A phenylalanine on a helix is the most distinctive residue of this site on tropinone reductase I from Phaseoleae, a legume tribe. Near it lie an isoleucine, a few strands and a second, largely polar helix. The binder is a 126-residue nanobody, numbered sequentially along its chain, as is the target. Everything said here about structure and binding comes from computed predictions, not measurements.

Target sequence, possibly one domain of the protein: MAETKLSCFKDKRWSLHGMTALVTGGTRGIGHAIAEELAEFGAAVHVCARKQQDIDRCLEEWNNKGLRITGSVCDVQSHDQRKKLMENVAFIFQGKLNILV

Starting nanobody: EVQLQASGGGLVQAGGSLRLSCAASGRISSIYPYAWFRQAPGKEREFVTAINWNGGSTSYTDSVKGRFTISRDNAKNTVYLEMNSLKPEDTAVYYCATGFKYYSGGFREASAYKYWGQGTQVTVSS

Co-folded model of the target and the binder:
């Protein structure tokens, strides 16, 4: 009876349109899945990871799916790189970061 | 395949105005910021201004603040640069850029942008 109604609810009830997200470690594993799911719900997403080639691969994949995701290289253990990441995120999202993963 | 076409340059007297356009085509995420850079003869390409995806964040280099205005029309995939009170020092080839996707630099760095237009010449005579 109530089979497969979840995707309809995702389209109407759980829209993240207007929300912004930063996903650290977003090119592999759980981070990749979270970034993709948030963007599929309509959020604007920025991912970061340490390897440029992983960023490039994921962004090409996500762009081919039409997902609104940007990305940058950041070792989050580096203070300077975290500072630069937050400057870029603040610019992209107009200082509105709703979701941090 | 992403292409950026900058246009609207020309020759203008000091104090005059120009409006540059940068039309984007191809598969470009609407979340990407756009930037204008310029390169005067014998100088390195320098940051002029940038705008985020919805126009809510803008940044300008100090020498153009109050004179230049960046805007974007997402329905047309086009970014504009309105230049007022032009000075001979503004003479340069102006380039638009987008595709912000890496790295340790920031949005004011040319290296942060993947896609570039071929440029449009702006010449300001005294």
């Amino acid at each position: 009876m109530a089979e497969t109604k979840l995707s309809c609810f995702k389209d109407k009830r759980w829209s993240l349109h207007g929300m912004t997200a930063l996903v650290t470690g977003g090119t592999r594993g759980i981070g990749h899945a979270i970034a993709e799911e948030l963007a599929e719900f309509g959020a604007a997403v920025h991912v970061c990871a340490r390897k440029q080639q992983d960023i490039d691969r994921c962004l090409e994949e996500w762009n081919n799916k039409g997902l609104r995701i940007t990305g940058s290289v950041c070792d989050v253990q580096s203070h300077d790189q975290r500072k630069k990441l937050m400057e870029n995120v603040a610019f992209i999202f107009q200082g509105k970061l709703n979701i941090l993963v | 395949e992403v292409q950026l076409q900058a246009s609207g340059g020309g020759l203008v007297q000091a104090g005059g105005s120009l409006r540059l356009s940068c039309a984007a085509s191809g598969r470009i995420s609407s979340i990407y910021p756009y930037a204008w850079f310029r390169q005067a003869p014998g100088k390195e390409r320098e940051f002029v201004t940038a705008i985020n995806w919805n126009g809510g964040s803008t940044s300008y280099t100090d020498s153009v603040k109050g004179r230049f205005t960046i805007s974007r029309d997402n329905a047309k995939n086009t970014v504009y640069l309105e230049m007022n009170s032009l000075k001979p020092e503004d003479t340069a080839v102006y380039y638009c850029a987008t595709g912000f996707k890496y790295y340790s630099g920031g949005f004011r760095e040319a290296s942060a942008y993947k896609y570039w237009g071929q440029g449009t010449q702006v010449t300001v005579s005294s």

In the starting model, the binder's CDR2 and CDR3 loops converge on the target's Phe91 and Ile92, while CDR1 lies over the target's Asn63 and the stretch from Arg68 to Thr70. All mutations are in the binder, and each trial is compared with the current lead, initially the starting nanobody.

In trial 1, should the binder carry N54W+Y102S, its predicted affinity holds about steady. In CDR2, Trp54 rests against the target's Gln94, which Asn54 only grazes. In CDR3, Ser102 replaces the tyrosine's packing against the target's Gln52 with a hydrogen bond. The binder's Arg27 meanwhile loses part of its hold on the target's Asn63 and Asn64, so gains and losses may cancel. Neither mutation is kept.

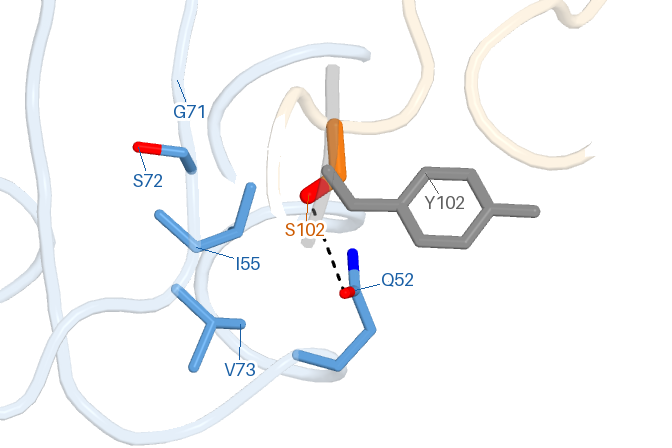
Y102S beside target Gln52, Gly71 and Ser72, with the old side chain gray, the new one orange and target residues blue. These views use one predicted model apiece and draw its polar contacts as dashes; the text goes by what most predictions agree on, which may be fewer bonds.

In trial 2, the expectation is that S29D+G56D+F107S weakens binding. No reliable bound structure emerges, so only the original contacts can be read. The binder's Ser29 is peripheral, but its Gly56 forms a backbone hydrogen bond to the target's Gln94, and its Phe107 lies against the target's Phe91. Losing that aromatic pairing is one plausible cost.

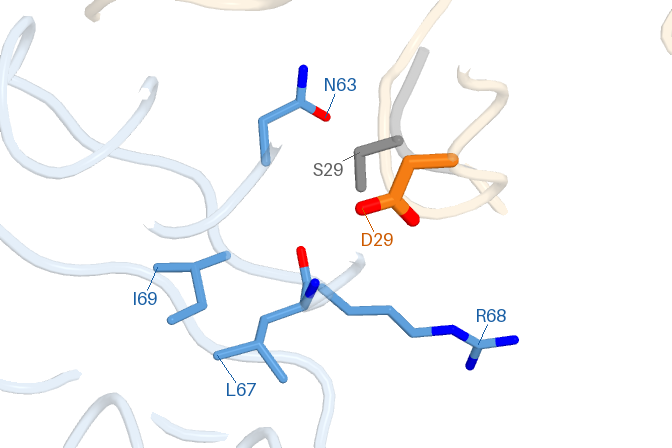
S29D with target Asn63, Leu67, Arg68 and Ile69.

In trial 3, Y32D+A50I+G56R is predicted to weaken binding. The binder's Tyr32 normally covers the target's Thr70, and its Ala50 sits against the target's Phe91. Aspartate offers little packing surface and isoleucine may crowd the ring, though the complex is too uncertain to confirm either.

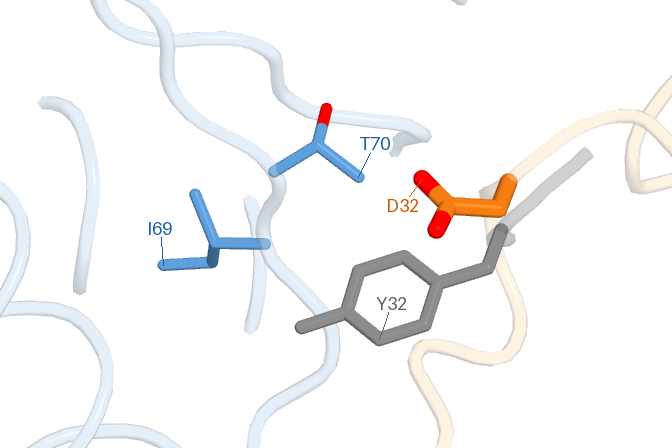
Y32D with target Ile69 and Thr70.

Computed for R27K+G105K in trial 4: weaker binding, with no dependable placement of the nanobody. Arg27 in CDR1 hydrogen-bonds to the backbone of the target's Asn63 and Asn64, and lysine keeps the charge but lacks the broad guanidinium donor group. Gly105, only just within reach of the target's Lys84, becomes a like charge that could be repelled.

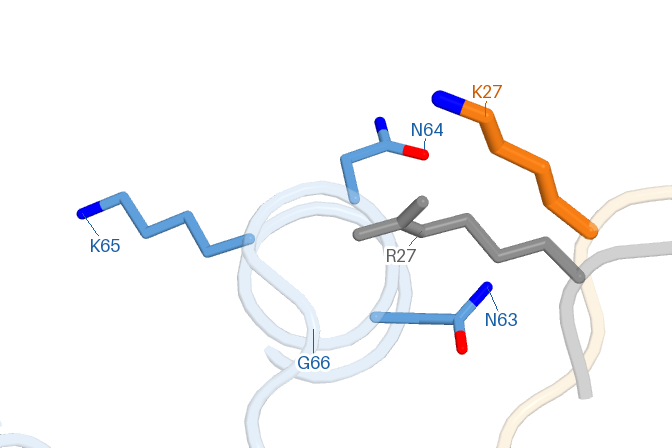
R27K with target Asn63, Asn64, Lys65 and Gly66.

Carrying I28V+P33K+F107P in trial 5, the binder is predicted to bind less well than the current lead, and its position is unresolved. Its Ile28 and Pro33 make only marginal contacts. Proline at 107, however, removes both the ring that meets the target's Phe91 and the backbone NH, which may supply the hydrogen bond to the target's Asn88.

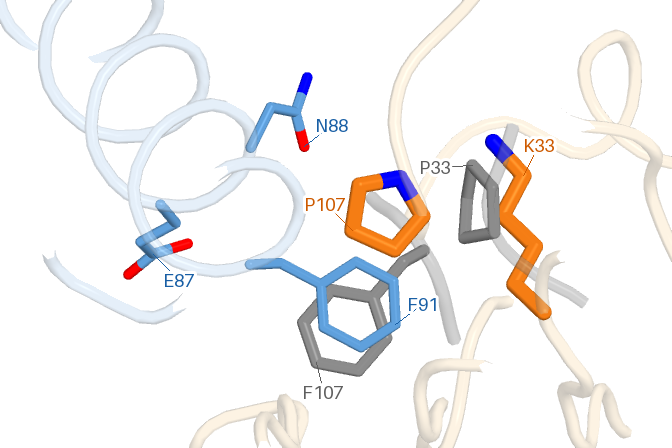
F107P and P33K with target Glu87, Asn88 and Phe91.

With R27K+S57R+G106Y in trial 6, the binder is expected to hold the target less firmly. Lysine again displaces Arg27, a long cation replaces the serine beside the target's Phe91 and Gln94, and a large ring replaces a glycine near the target's Asn88. Lacking a trustworthy complex, the loss cannot be assigned among them.

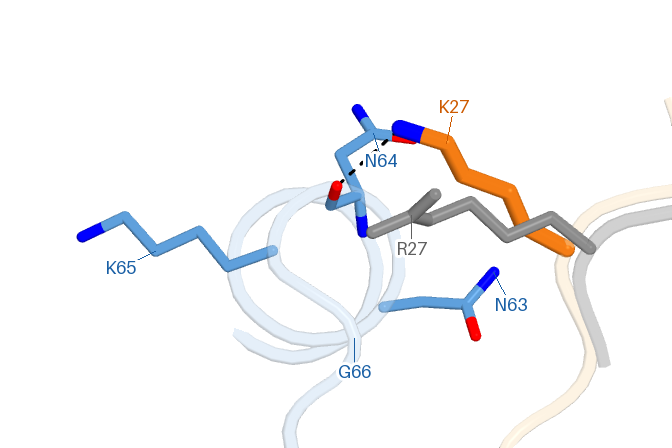
R27K with target residues Asn63 through Gly66.

In trial 7, should the binder carry Y32R+A50T+N54L, its predicted affinity falls, and no convincing binding mode is found. Asn54 has little contact to lose. The other mutations again take the ring from the target's Thr70 and put a branched side chain against the target's Phe91, as in trial 3.

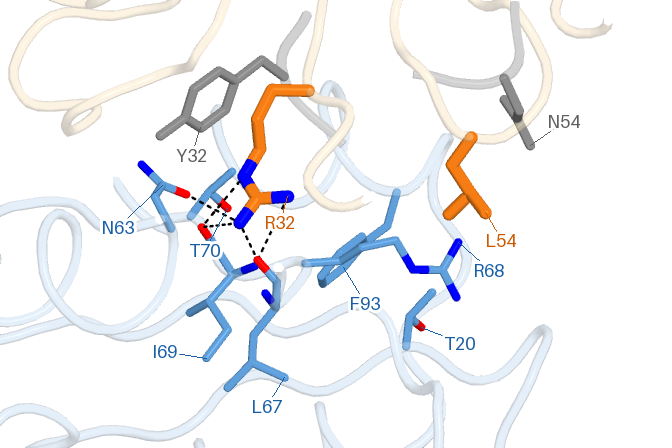
Y32R and N54L with target residues including Arg68, Thr70 and Phe93.

In trial 8, I31E+S57W+F107V is expected to weaken binding. Ile31 in CDR1 nestles among the target's Ala44, Arg68, Ile69 and Thr70, where a partly buried carboxylate would probably be costly despite the nearby arginine. The other mutations reshape the surface facing the target's Phe91, with effects the ill-defined model leaves open.

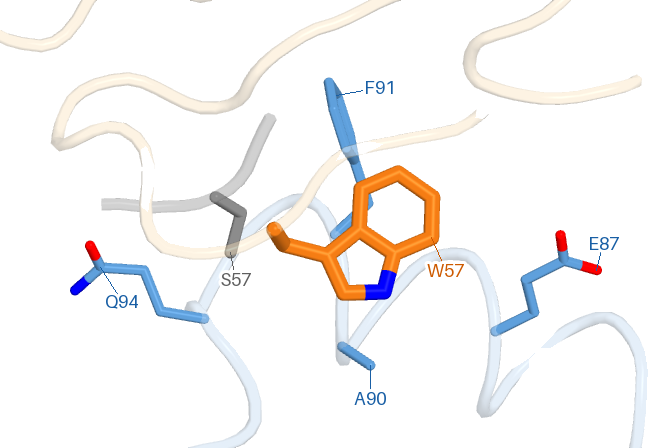
S57W with target Glu87, Ala90, Phe91 and Gln94.

In trial 9, S29N+N52H+F100Y weakens predicted binding and leaves the docking uncertain. The binder's Asn52 hydrogen-bonds to the backbone of the target's Phe91 and Ile92, a geometry histidine may not reproduce. The binder's Phe100 leans on Ile92, where an added hydroxyl might lack a partner.

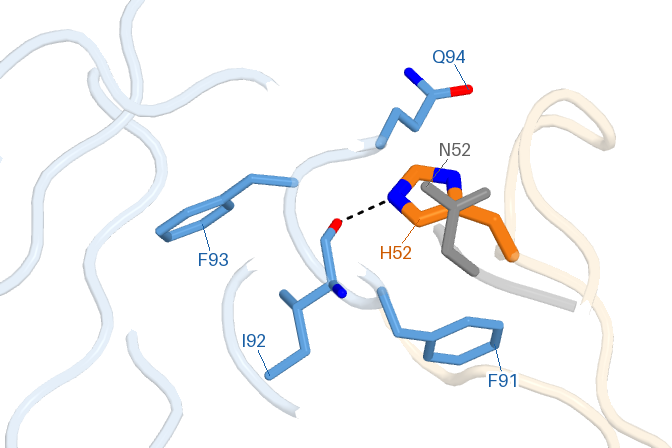
N52H with target Phe91, Ile92, Phe93 and Gln94.

Computed for I31S+G106P+F107A in trial 10: weaker binding, without a credible complex. The binder gives up the hydrophobic side chains that meet the target's strand residues and Phe91, while proline restricts CDR3 near the target's Asn88. Any of these could be responsible.

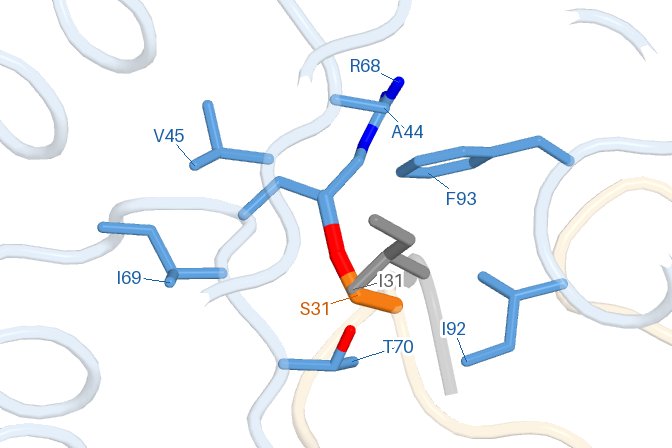
I31S with target residues including Ala44, Arg68, Ile69 and Thr70.

Carrying R27H+A50M in trial 11, the binder is impaired in predicted binding and has no well-defined position. Histidine lacks arginine's reach toward the backbone of the target's Asn63 and Asn64. Methionine, like the isoleucine and threonine tried before, may be too large for the space beside the target's Phe91.

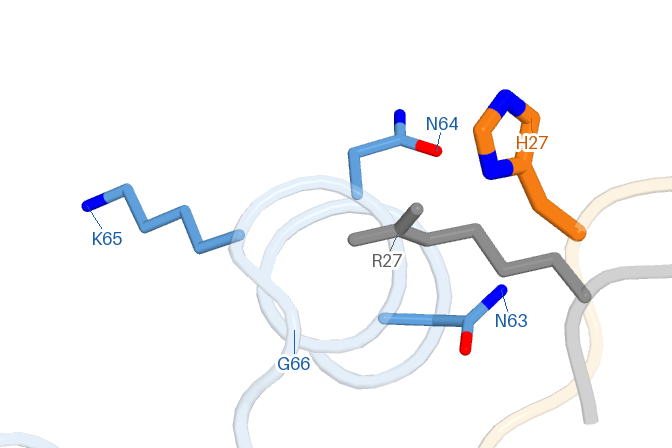
R27H with target Asn63, Asn64, Lys65 and Gly66.

With I51L+Y102V in trial 12, the binder is predicted to hold the target more firmly. Position 51 in CDR2 stays at the fringe of the target's Phe91. Val102 gives up the tyrosine's contact with the target's Gln52, forms main-chain hydrogen bonds with the target's Gly71 and Val73, and sits against its Ser72 and Asn88. Valine favors extended backbones, which may help CDR3 pair with this strand. Both mutations enter the current lead.

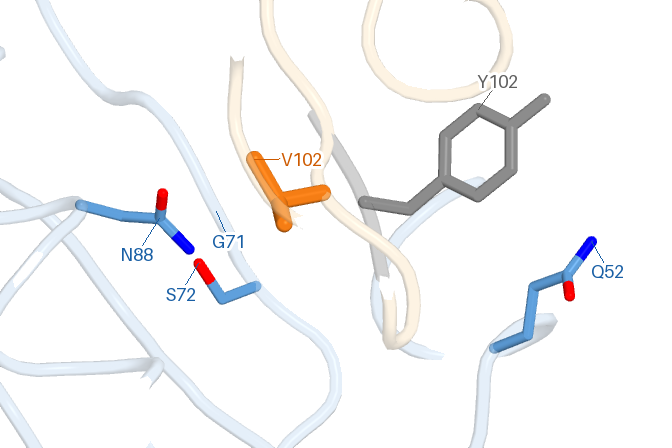
Y102V with target Gln52, Gly71, Ser72 and Asn88.

In trial 13, should the binder carry S57I+K101R, its predicted affinity rises sharply. Ile57 loses the serine's hydrogen bond to the backbone of the target's Phe91 but packs against both Phe91 and Gln94. Arg101 lies along the target's Leu59, whereas the lysine forms a salt bridge with the target's Asp56. Elsewhere, the binder's Gly105 gains a backbone hydrogen bond to the target's Asn88, and its Asn52 loses one to Ile92. Nonpolar contact appears to outweigh the lost polar bonds, and both mutations are kept.

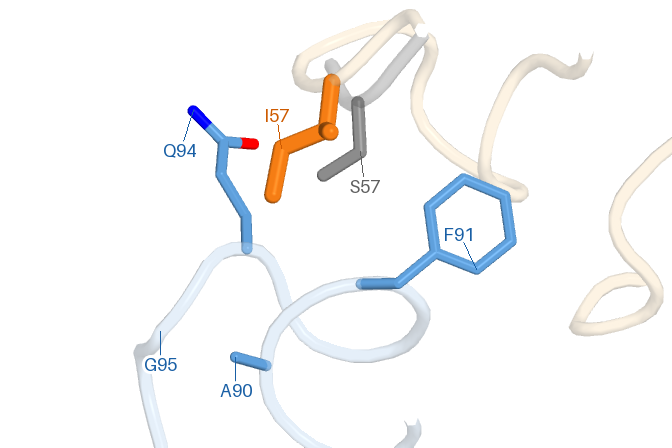
S57I with target Ala90, Phe91, Gln94 and Gly95.

In trial 14, the expectation is that Y32D+F100H greatly weakens binding, and no reliable complex is obtained. In the current lead, both binder rings press on the target's Thr70, with Phe100 also reaching Ile92. More polar replacements probably strip this patch of its hydrophobic cover.

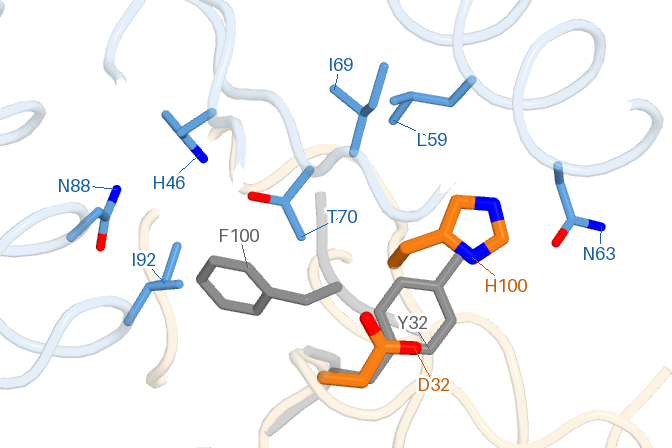
F100H and Y32D with target residues including His46, Thr70 and Ile92.

In trial 15, R101K+V102Y, which restores both starting residues, greatly weakens predicted binding. Lys101 merely brushes the target's Leu59 and does not recover its salt bridge. Tyr102 still meets the target's Ser72, but the main-chain bonds to Gly71 and Val73 disappear, as does the binder's Gly105 bond to Asn88. This supports the importance of the CDR3 pair without separating its members.

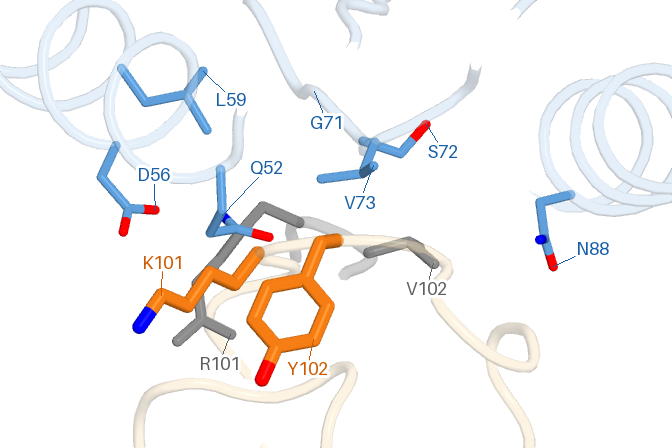
V102Y and R101K with target residues including Leu59, Gly71, Ser72 and Val73.

Computed for N54R+I57Y+G106N in trial 16: tighter binding. Arg54 reaches the backbone of the target's Gly18, relinquishing a bond that Asn54 makes to Gln94 in the current lead, and the binder's Asn52 and Gly56 now bond to Gln94 instead. Tyr57 extends its packing to the target's Ala90, and Asn106 hydrogen-bonds to the target's Glu87. The binder's Phe100 gains contact with His46, while its Ser30 loses a bond to Arg68. Each mutation plausibly contributes, and all are carried forward.

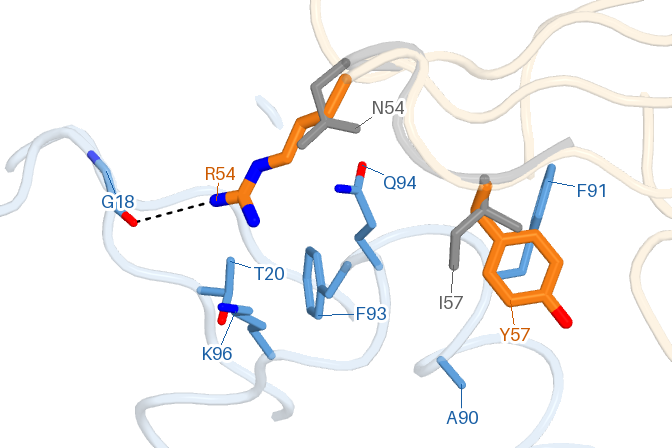
I57Y and N54R with target residues including Gly18, Ala90, Phe91 and Gln94.

Carrying S30F+G105K in trial 17, the binder is severely impaired in predicted binding and cannot be placed with confidence. Ser30 makes only slight contact with the target's Arg68, whereas the Gly105 backbone bonds to the target's Asn88. As in trial 4, lysine may distort the loop or repel the target's Lys84, though the bulk of Phe30 could also matter.

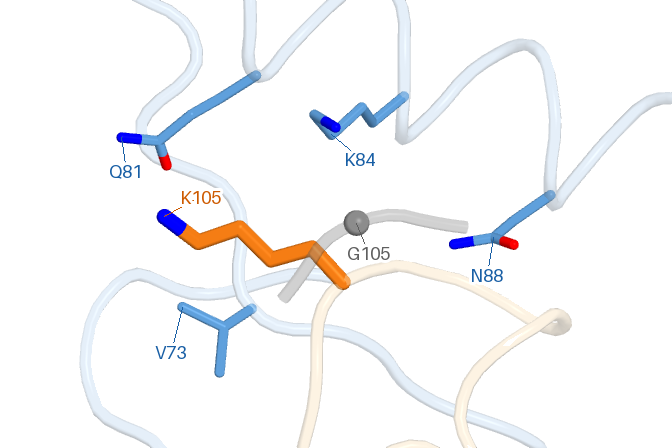
G105K with target Val73, Gln81, Lys84 and Asn88.

With N52V+W53R+Y103F in trial 18, the binder is predicted to hold the target far less firmly. Val52 keeps nonpolar contact but cannot make the asparagine's hydrogen bonds to the target's Phe91 backbone and Gln94. Arg53 finds no stable partner, whereas tryptophan lies against the target's Ala44 and Ile92 and bonds to the latter's backbone. Phe103 retains its packing but loses the hydroxyl bond to the target's Asp56. The binder's Ile31, Gly56 and Tyr57 also shed contacts, suggesting a wider loosening.

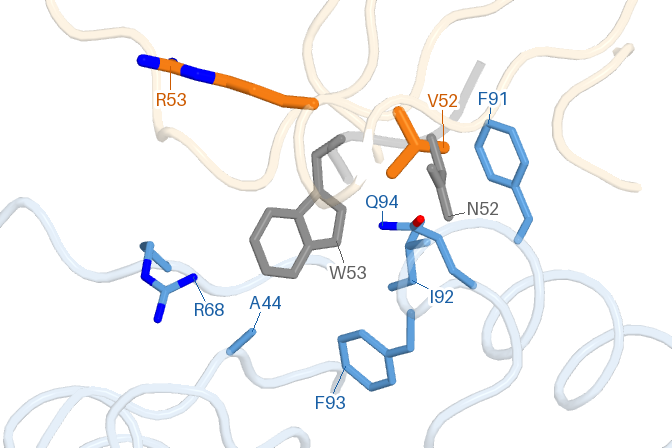
N52V and W53R with target residues including Ala44, Phe91, Ile92 and Gln94.

In trial 19, should the binder carry G56L+K114R, its predicted affinity falls. Arg114 in CDR3 preserves the lysine's salt bridge to the target's Glu60. Leu56 touches the target's Gln94 but loses the glycine's backbone hydrogen bond to it, the likelier cause. Aspartate and arginine here also accompany losses, so CDR2 may need glycine's backbone freedom.

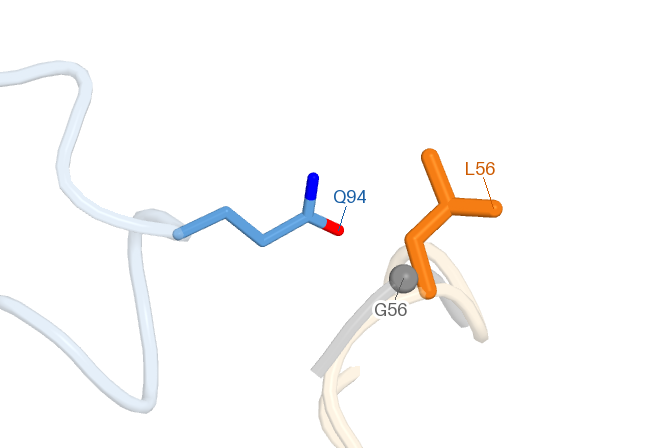
G56L with target Gln94.

The best design overall is that of trial 16, which differs from the start by I51L+N54R+S57Y+K101R+Y102V+G106N. It has a confidently modelled interface and is predicted to bind far better than the starting nanobody.

Final sequence: EVQLQASGGGLVQAGGSLRLSCAASGRISSIYPYAWFRQAPGKEREFVTALNWRGGYTSYTDSVKGRFTISRDNAKNTVYLEMNSLKPEDTAVYYCATGFRVYSGNFREASAYKYWGQGTQVTVSS

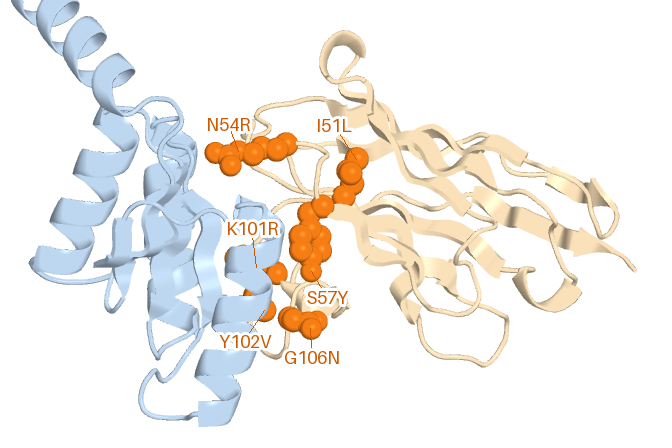
The final complex, with the target pale blue, the binder pale orange and side chains that differ from the start as orange spheres.

The predictions favor a binder that encloses the target's Phe91 and Ile92, using a small Ala50, aromatic residues at 53, 100 and 107, a nonpolar face at 57, and Asn52 for backbone hydrogen bonding. Over the target's Thr70 they favor hydrophobic Ile31 and aromatic Tyr32. In CDR3 they favor Arg101 along the target's Leu59 together with Val102, whose main chain pairs with the target's Gly71 and Val73. Polar contacts complete the modelled interface: binder Arg54 to target Gly18, Tyr103 to Asp56, Asn106 to Glu87, and Lys114 to Glu60.

The predictions disfavor enlarging the binder's Ala50, Gly56 or Gly105, replacing Arg27 or Asn52, and putting smaller or more polar side chains in place of Ile31, Tyr32, Trp53, Phe100 or Phe107. Because every trial combines mutations, these preferences are inferred from combinations and are less certain for any single position.